# Side-chain swaps in a minibinder against a Streptomyces cellulose binding domain-containing protein

The binder covers a surface made mostly of β-strands, where exposed aromatic rings lie among small polar and charged side chains. The target is a cellulose binding domain-containing protein from Streptomyces, and the sequence used may be just one domain of it. All structures and outcomes here are model predictions, untested by experiment.

Target sequence: MFGCSVSYRVTYRWNGGFNADVTITNTGNVPISGWTLRWSLIRGQMVTNMWNATSRQSGAEVSATDVPKSATIPAGGTQVVGFTGNNRFDNPDPTVFSLNDHSCPVRR

Starting binder, 86 residues: DDTMSEPEPPPTPRSERIGRDAAEEVERRVKEHFAGKGIEVPIEAKLVRDGNRLRIDAYVPKDLPEDDYHEAHQLIGQIIFEARQQ

The two are predicted to dock like this:
């Protein structure tokens, strides 16, 4: 059974930029092997660097694809993706995340 | 669903400790990194509570060369990310 949840935290801010952690929790009962996490940055933010995943961005749509060291998330386990972005305006938290095309509720 | 999410819990003592340690690491590692380049960066970093979330505020001098200014912020982001992996 597949299940996921996401926690999103802006951990550092400066003038025109921010750093955030996205924590994926596997709430299912089987390992996740290979994944793509997707969300939207709706205020024109741009991802400039990412850790534990490879980023791709098309307009507001951001994807994070696993890398070898992050590819497997054990049942009940977590994986953290960190990224740096720039922003010209406010930086609201994303409210919708999907993992492998499954909706992940936002927690915390 | 997301609109019915539970209220965000306050920071835990563990998360506060991780945040304080990360702020100390930011000050130490940023200063050491730029000292190795012959540049003194009088950075200060502190843990700040933002509602029920924690954030680190760090102050990088704006009079650094543009490339060093950006490098400092990327390094800060990396240090904070590493600290939260624990």
């Amino acid at each position: 059974m597949f299940g996921c949840s996401v926690s999103y935290r802006v951990t550092y801010r400066w003038n025109g930029g921010f750093n955030a952690d996205v924590t994926i929790t596997n709430t299912g009962n089987v390992p996740i092997s290979g994944w793509t996490l997707r969300w939207s940055l709706i205020r024109g933010q741009m991802v400039t660097n990412m850790w534990n995943a490879t980023s791709r961005q098309s307009g507001a749509e951001v994807s994070a694809t696993d890398v070898p060291k992050s590819a497997t998330i054990p049942a009940g386990g977590t994986q953290v993706v960190g990224f740096t972005g720039n922003n010209r305006f406010d930086n609201p938290d994303p409210t919708v995340f999907s993992l492998n095309d499954h909706s992940c509720p936002v927690r915390r | 669903d997301d609109t019915m999410s539970e209220p965000e819990p306050p920071p835990t003592p563990r998360s506060e400790r991780i945040g304080r340690d990360a702020a100390e690491e930011v000050e130490r590692r940023v200063k050491e990194h730029f000292a190795g380049k012959g540049i003194e960066v009088p950075i200060e970093a502190k843990l700040v509570r933002d509602g029920n979330r924690l954030r680190i505020d760090a102050y990088v001098p704006k009079d650094l060369p543009e490339d060093d200014y950006h490098e400092a912020h990327q390094l800060i982001g990396q240090i904070i990310f590493e600290a939260r992996q624990q």

The starting binder meets the target mainly through its second strand and second helix. Each variant applies swaps to the current lead, the best design so far, and is compared with it.

## 1. I56Q and Q85W

The binder's Ile56, in strand 2, makes a backbone hydrogen bond with target Thr11. Gln85, in helix 2, only grazes target Asn52 and Val80. The pair probably means a loss in predicted affinity.

No reliable pose emerges. Glutamine keeps the same backbone groups, so the cause may be poorer strand packing or the bulk of tryptophan. The starting design remains the current lead.

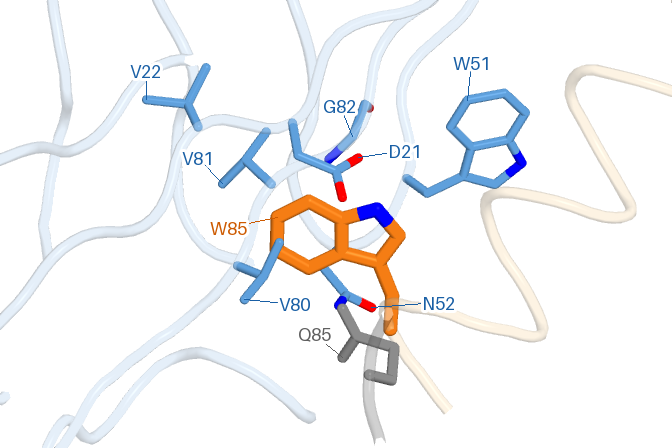
Q85W, overlaid on the earlier pose near target Trp51, Asn52 and Val80, with the old side chain gray, the new one orange and target residues blue. Only one of the repeated predictions is pictured each time, with dashes for its possible hydrogen bonds; the text counts only contacts that most of the models share.

## 2. I56V and F81M

Binder Ile56 pairs with target Thr11, while Phe81 in helix 2 rests on target Trp51, Asn52, Val80, Val81 and Gly82. These swaps are predicted to weaken the interaction.

The model cannot place this variant with confidence. Flexible methionine may cover the patch less well than a flat ring, though Val56 could also contribute. Neither swap is kept.

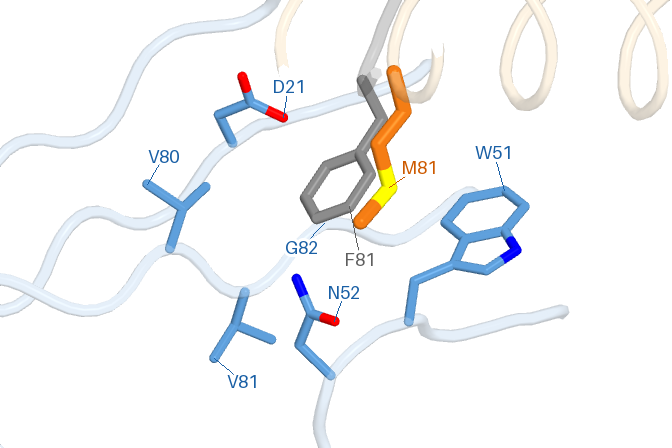
F81M beside target Trp51, Asn52, Val80 and Gly82.

## 3. Y69A and Q74M

Both positions lie in the binder's helix 2. Tyr69 brushes target Trp14, and Gln74 has marginal contact with target Asn49 and Trp51. The modeled complex suggests that the swaps tighten binding.

Met74 packs against target Asn49, while Ala69 makes no lasting contact. Binder His73 and Arg84 gain packing on target Tyr12 and Asp21 respectively, though binder Glu8 loses its salt bridge to target Arg9. Methionine may settle against the sheet better than a polar amide, or removing tyrosine may let the helix seat better. This variant becomes the current lead.

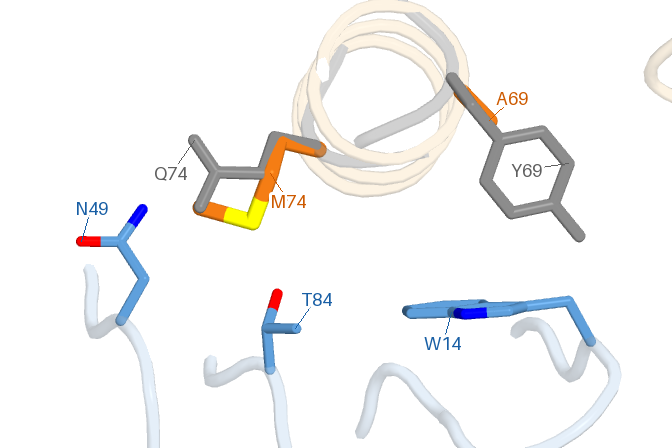
Q74M and Y69A with target Trp14, Asn49 and Thr84.

## 4. V48S and H73F

Binder Val48, in strand 1, has no steady contact with the target. His73, in helix 2, hydrogen-bonds to target Tyr12 and packs on it and Trp14. This variant is predicted to bind less well than the current lead.

The binder takes a different pose, with Phe73 against target Asn15 and Ser48 still off the interface. Phenylalanine cannot make histidine's side-chain hydrogen bond, and serine may loosen the binder's fold. Both swaps are dropped.

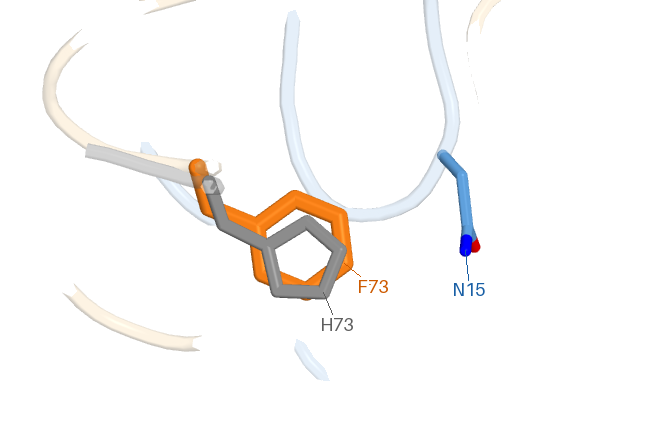
H73F near target Asn15, with the old binder overlaid on the new pose.

## 5. A23Y and R29K

Ala23 and Arg29 sit in the binder's helix 1, and neither has a regular partner on the target. With these swaps, the modeled interaction is undermined.

The new residues also stay off the target. Binder His73 trades packing on target Tyr12 for a hydrogen bond to Trp14, and binder Arg55 gains packing on target Thr11. The contacts do not clearly explain the loss, and the lead is unchanged.

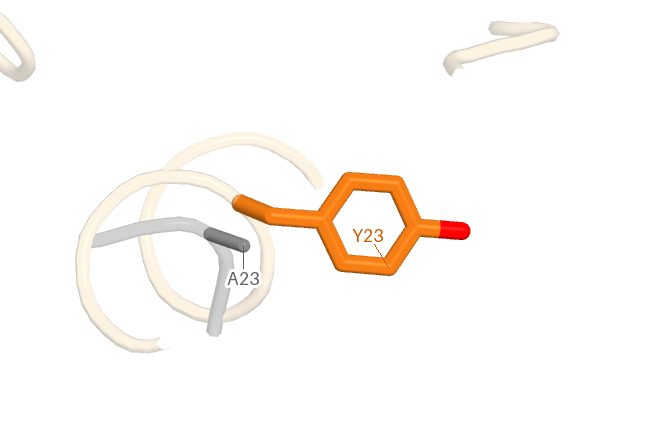
A23Y, with no target residue close enough to draw.

## 6. E27R and H73F

Binder Glu27, in helix 1, makes no steady target contact, while His73 lies against target Tyr12 and Trp14. With both swapped, the complex is expected to form far less readily.

No dependable pose is found. H73F is shared with variant 4, which casts suspicion on it, but the charge reversal could also disturb the binder. The lead stands.

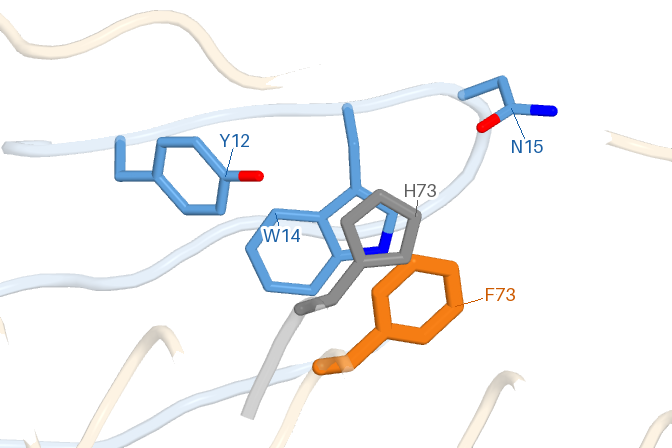
H73F beside target Tyr12, Trp14 and Asn15.

## 7. L54P and A58R

In the binder's strand 2, Leu54 skims target Arg9 and Ala58 packs on target Tyr12. The likely result is a large gain in predicted affinity.

Arg58 keeps the Tyr12 packing and adds a hydrogen bond to target Asn19, while Pro54 has no steady contact. The pose shifts: binder Asp1 pairs its backbone with target Thr11, and binder His70 packs on target Trp14 and hydrogen-bonds to Thr48. Binder Arg53 stops packing on target Arg9, and Tyr12 loses its hydrogen bond from binder His73 and its packing with Ile76.

Arginine's long chain can lie along a ring while its tip reaches a polar partner. Proline may help by reshaping the strand and separating the like-charged arginines, so the credit cannot be divided. This variant becomes the current lead.

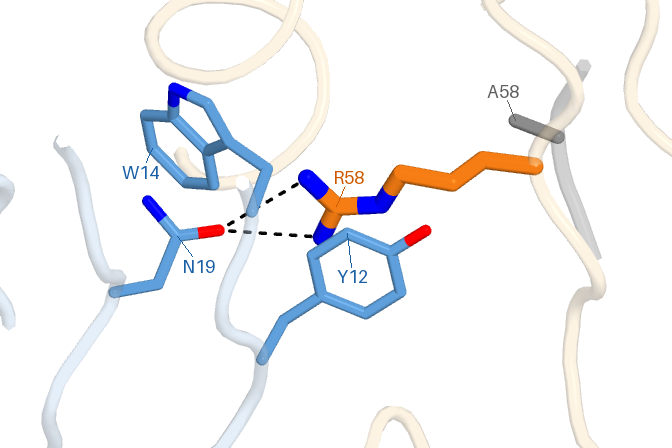
A58R with target Tyr12, Trp14 and Asn19, the old binder overlaid on the new pose.

## 8. E8L and H73F

Glu8, in a binder loop, now has no steady target contact, and His73 packs on target Tyr12 and Trp14. The swaps are predicted to weaken the interaction sharply.

The pose is uncertain. His73 no longer hydrogen-bonds to Tyr12 in the lead, so any cost of phenylalanine here may reflect size or polarity. Neither swap is carried forward.

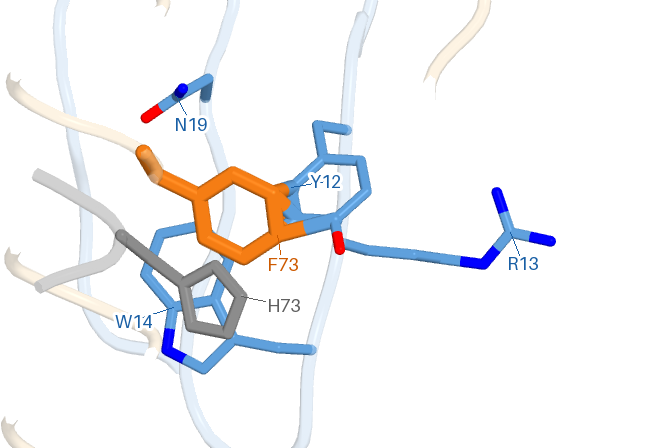
H73F among target Tyr12, Arg13, Trp14 and Asn19.

## 9. D2S and R58H

Binder Asp2, in the N-terminal loop, packs on target Tyr12. Arg58 does too, and also hydrogen-bonds to target Asn19. The model suggests that these swaps loosen binding.

His58 keeps the packing but not the hydrogen bond, probably for lack of reach. Ser2 loses contact, and binder Asp1 unpairs from target Thr11. New contacts from binder His73 and Met74, to target Asn19 and Thr48 respectively, apparently do not compensate. The lead is retained.

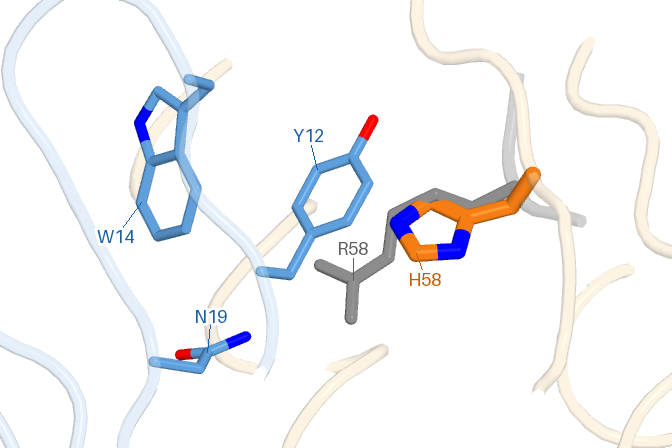
R58H with target Tyr12, Trp14 and Asn19.

## 10. D1H and G77P

Binder Asp1 forms a salt bridge with target Arg9 and a backbone bond with Thr11. Gly77, in helix 2, lightly contacts target Asn19 and Trp51. This variant is predicted to fall far short of the current lead.

It has no trustworthy pose. Histidine removes the negative charge and proline tends to break helices, so either could be responsible. Both are discarded.

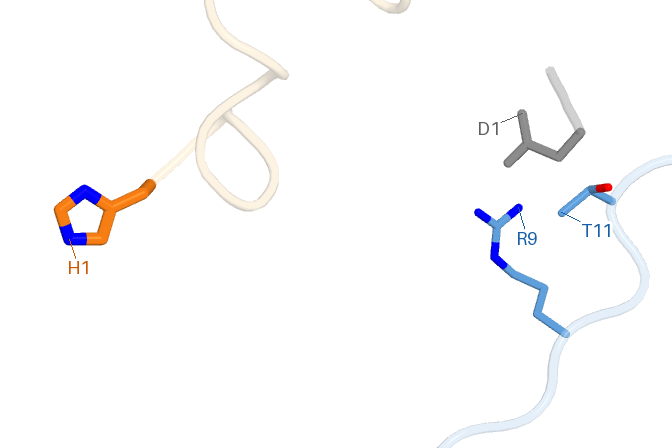
D1H near target Arg9 and Thr11, overlaid on the earlier pose.

## 11. Q78Y and F81N

In helix 2, binder Gln78 packs on target Trp51, and Phe81 spans target Asp21, Trp51, Asn52 and Val80 through Gly82. The swaps severely undermine the modeled interaction.

Tyr78 still packs on Trp51. Asn81 touches that ring and hydrogen-bonds to Trp51 and Asn52, but leaves the rest of the patch. The bonds from binder Asp1 to target Thr11 and binder Arg58 to target Asn19 also disappear. New polar bonds seem a poor exchange for broad ring packing, and the lead stays.

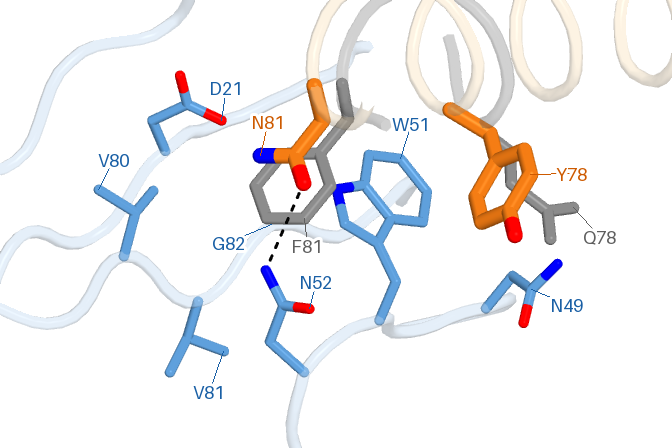
F81N and Q78Y around target Asn49, Trp51, Asn52 and Val80.

## 12. H73F and M74G

Binder His73 rests on target Tyr12 and Trp14, and Met74 on target Asn49 and Thr84. After these swaps, the complex is expected to form less readily.

Phe73 keeps both ring contacts and adds a backbone hydrogen bond to target Asn19, so phenylalanine can fit here. Gly74 only grazes the surface, and binder Asp1 and Arg58 lose their hydrogen bonds to the target. Glycine probably costs both packing and helix stability. The variant is set aside.

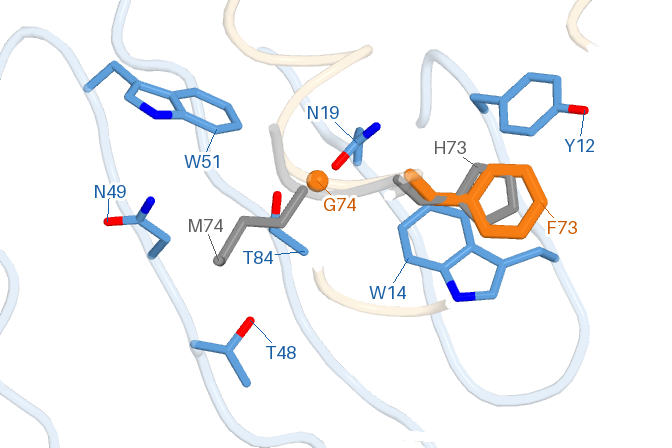
H73F and M74G with target Tyr12, Trp14, Asn19, Asn49 and Thr84.

## 13. H73F and Q78E

Binder His73 contacts target Tyr12 and Trp14, while Gln78 leans on target Trp51. The probable outcome is a large loss in predicted affinity.

No clear pose results. A carboxylate may sit poorly against tryptophan, but its effect cannot be separated from that of Phe73. The lead holds.

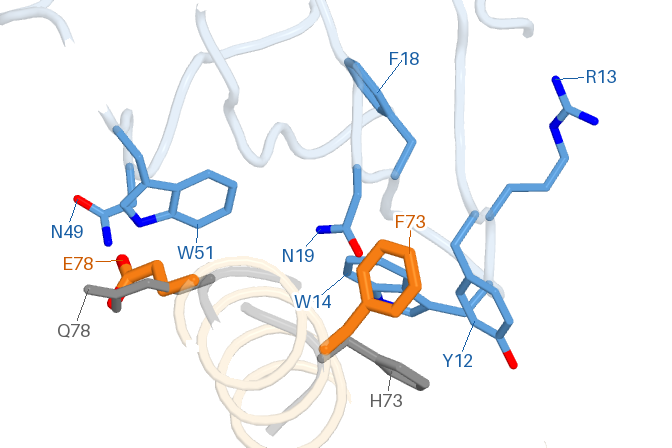
H73F and Q78E near target Tyr12, Trp14 and Trp51, overlaid on the earlier pose.

## 14. H73P and F81L

The binder's His73 covers target Tyr12 and Trp14, and Phe81 covers the patch around target Trp51. These swaps are predicted to weaken the interaction greatly.

The model settles on no reliable arrangement. Proline may distort helix 2, and leucine, though hydrophobic, lacks a flat face. Neither is adopted.

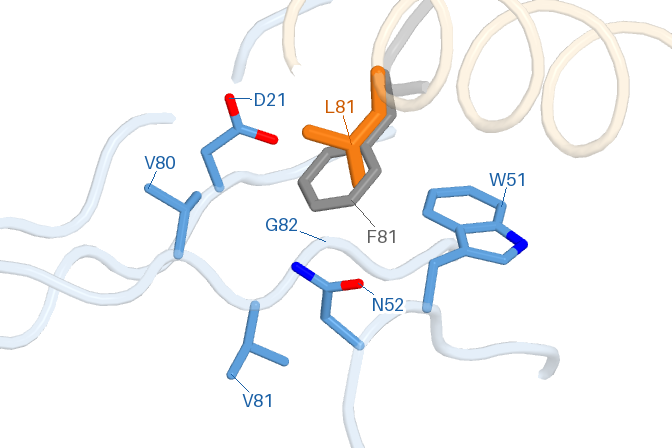
F81L near target Asp21, Trp51, Asn52 and Val80, overlaid on the earlier pose.

## 15. R58F and Q78R

Binder Arg58 links target Tyr12 and Asn19, and Gln78 packs against target Trp51. The model suggests that the pair loosens binding considerably.

The binder's placement is unresolved. Phenylalanine has no polar tip for Asn19, and arginine may be too large at position 78. The lead is unchanged.

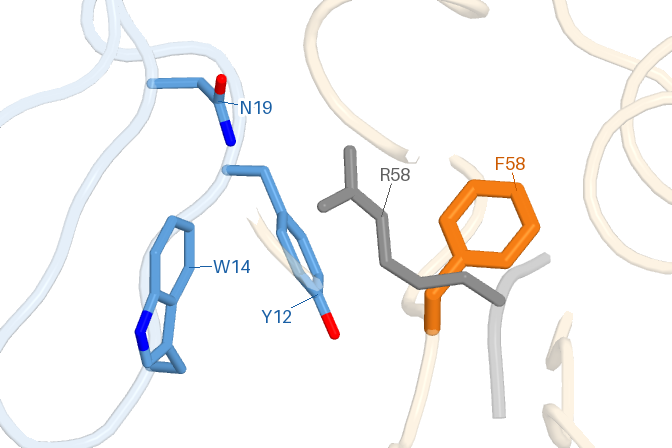
R58F beside target Tyr12, Trp14 and Asn19.

## 16. R58A and M74Q

These swaps restore the binder's starting residues, replacing Arg58, which contacts target Tyr12 and Asn19, and Met74, which contacts target Asn49 and Thr84. The variant is predicted to bind far less well than the current lead.

Ala58 reaches only Tyr12, and Gln74 makes glancing contacts. The pose shifts, restoring older contacts with Tyr12 but losing the Asp1 backbone pairing and the hold of binder His70 on target Trp14 and Thr48. Pro54 and Ala69 therefore seem insufficient to sustain the lead's pose. Arg58 and Met74 stay.

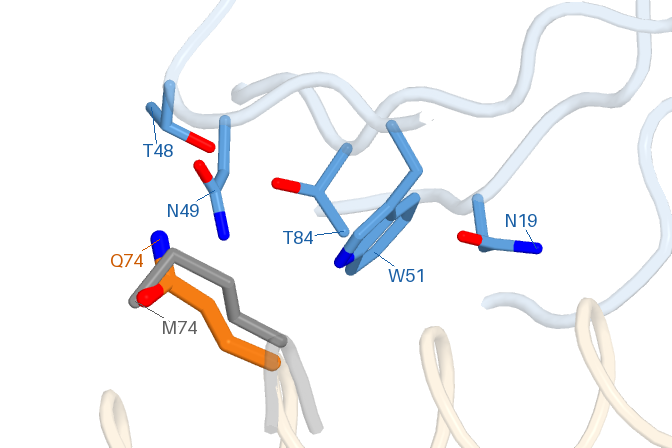
M74Q with target Thr48, Asn49, Trp51 and Thr84.

## 17. D2E and R84V

Binder Asp2 packs on target Tyr12, and Arg84, in helix 2, forms a salt bridge with target Asp21. With these swaps, the modeled interaction is badly undermined.

There is no credible pose. Valine cannot make the salt bridge, a likelier cause than the conservative change at position 2. Both swaps are dropped.

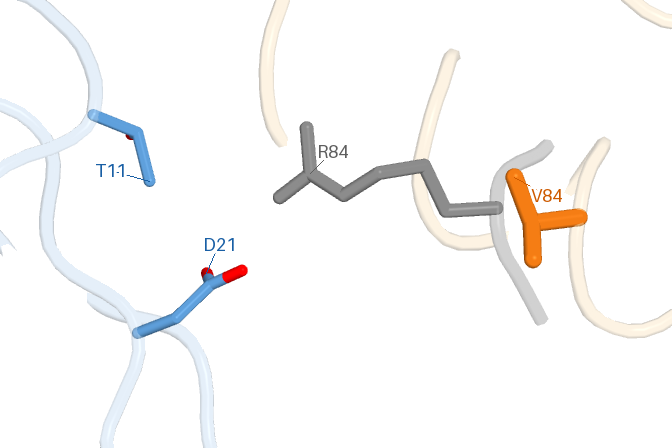
R84V near target Thr11 and Asp21, overlaid on the earlier pose.

## 18. R58L and H73Y

Binder Arg58 and His73 both pack on target Tyr12, with Arg58 also bonding to target Asn19 and His73 touching target Trp14. With both swapped, the complex is expected to form less readily.

The binder adopts a different pose. Leu58 pairs its backbone with target Arg13 and packs on Trp14. Tyr73 lies on target Trp14, Asn15 and Gly16, hydrogen-bonding to Asn15. Both leave Tyr12, which may explain the loss. The lead stands.

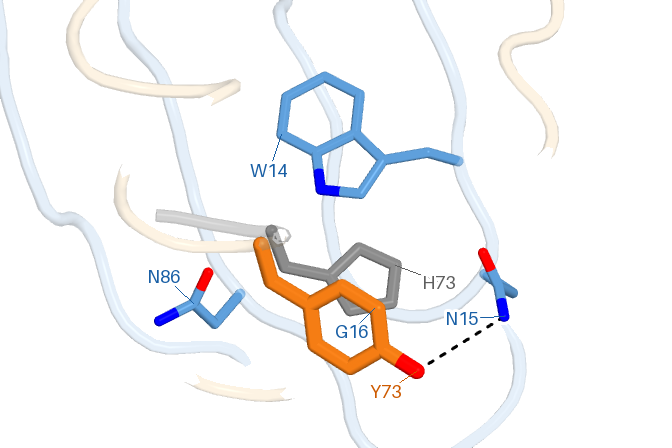
H73Y with target Trp14, Asn15, Gly16 and Asn86, the old binder overlaid on the new pose.

## The best design

Variant 7 is the best overall, carrying L54P, A58R, Y69A and Q74M. Its interface is confidently modeled, and it is predicted to bind far better than the start.

Final sequence: DDTMSEPEPPPTPRSERIGRDAAEEVERRVKEHFAGKGIEVPIEAKLVRDGNRPRIDRYVPKDLPEDDAHEAHMLIGQIIFEARQQ

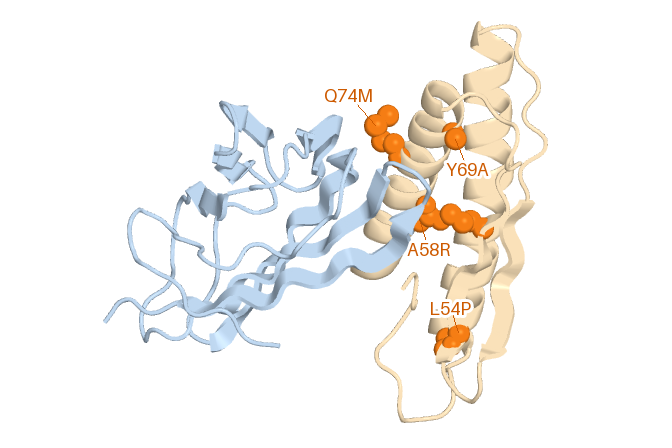
The final complex, with the target pale blue, the binder pale orange and side chains that differ from the start as orange spheres.

## What this target wants

Swaps came in pairs, so single-position preferences are inferences. The predictions favor covering the target's Tyr12, Trp14 and Trp51. Around the first two, they favor a long hydrogen-bonding side chain at binder position 58, where arginine reaches target Asn19, and compact polar rings at His70 and His73. Around Trp51, they favor a flat hydrophobic ring at binder Phe81 and a neutral amide at Gln78, with flexible, nonpolar Met74 packing on nearby target Asn49 and Thr84.

Complementary charges complete the modeled interface: binder Arg84 meets target Asp21, and binder Asp1 meets target Arg9 while pairing its backbone with Thr11. Binder Asp2 adds packing on Tyr12.

The predictions argue against removing these charges, replacing Phe81 with a nonaromatic residue, enlarging His73 or losing the reach of Arg58. Proline or added glycine in helix 2 also looks unfavorable, although the best design accommodates proline at position 54.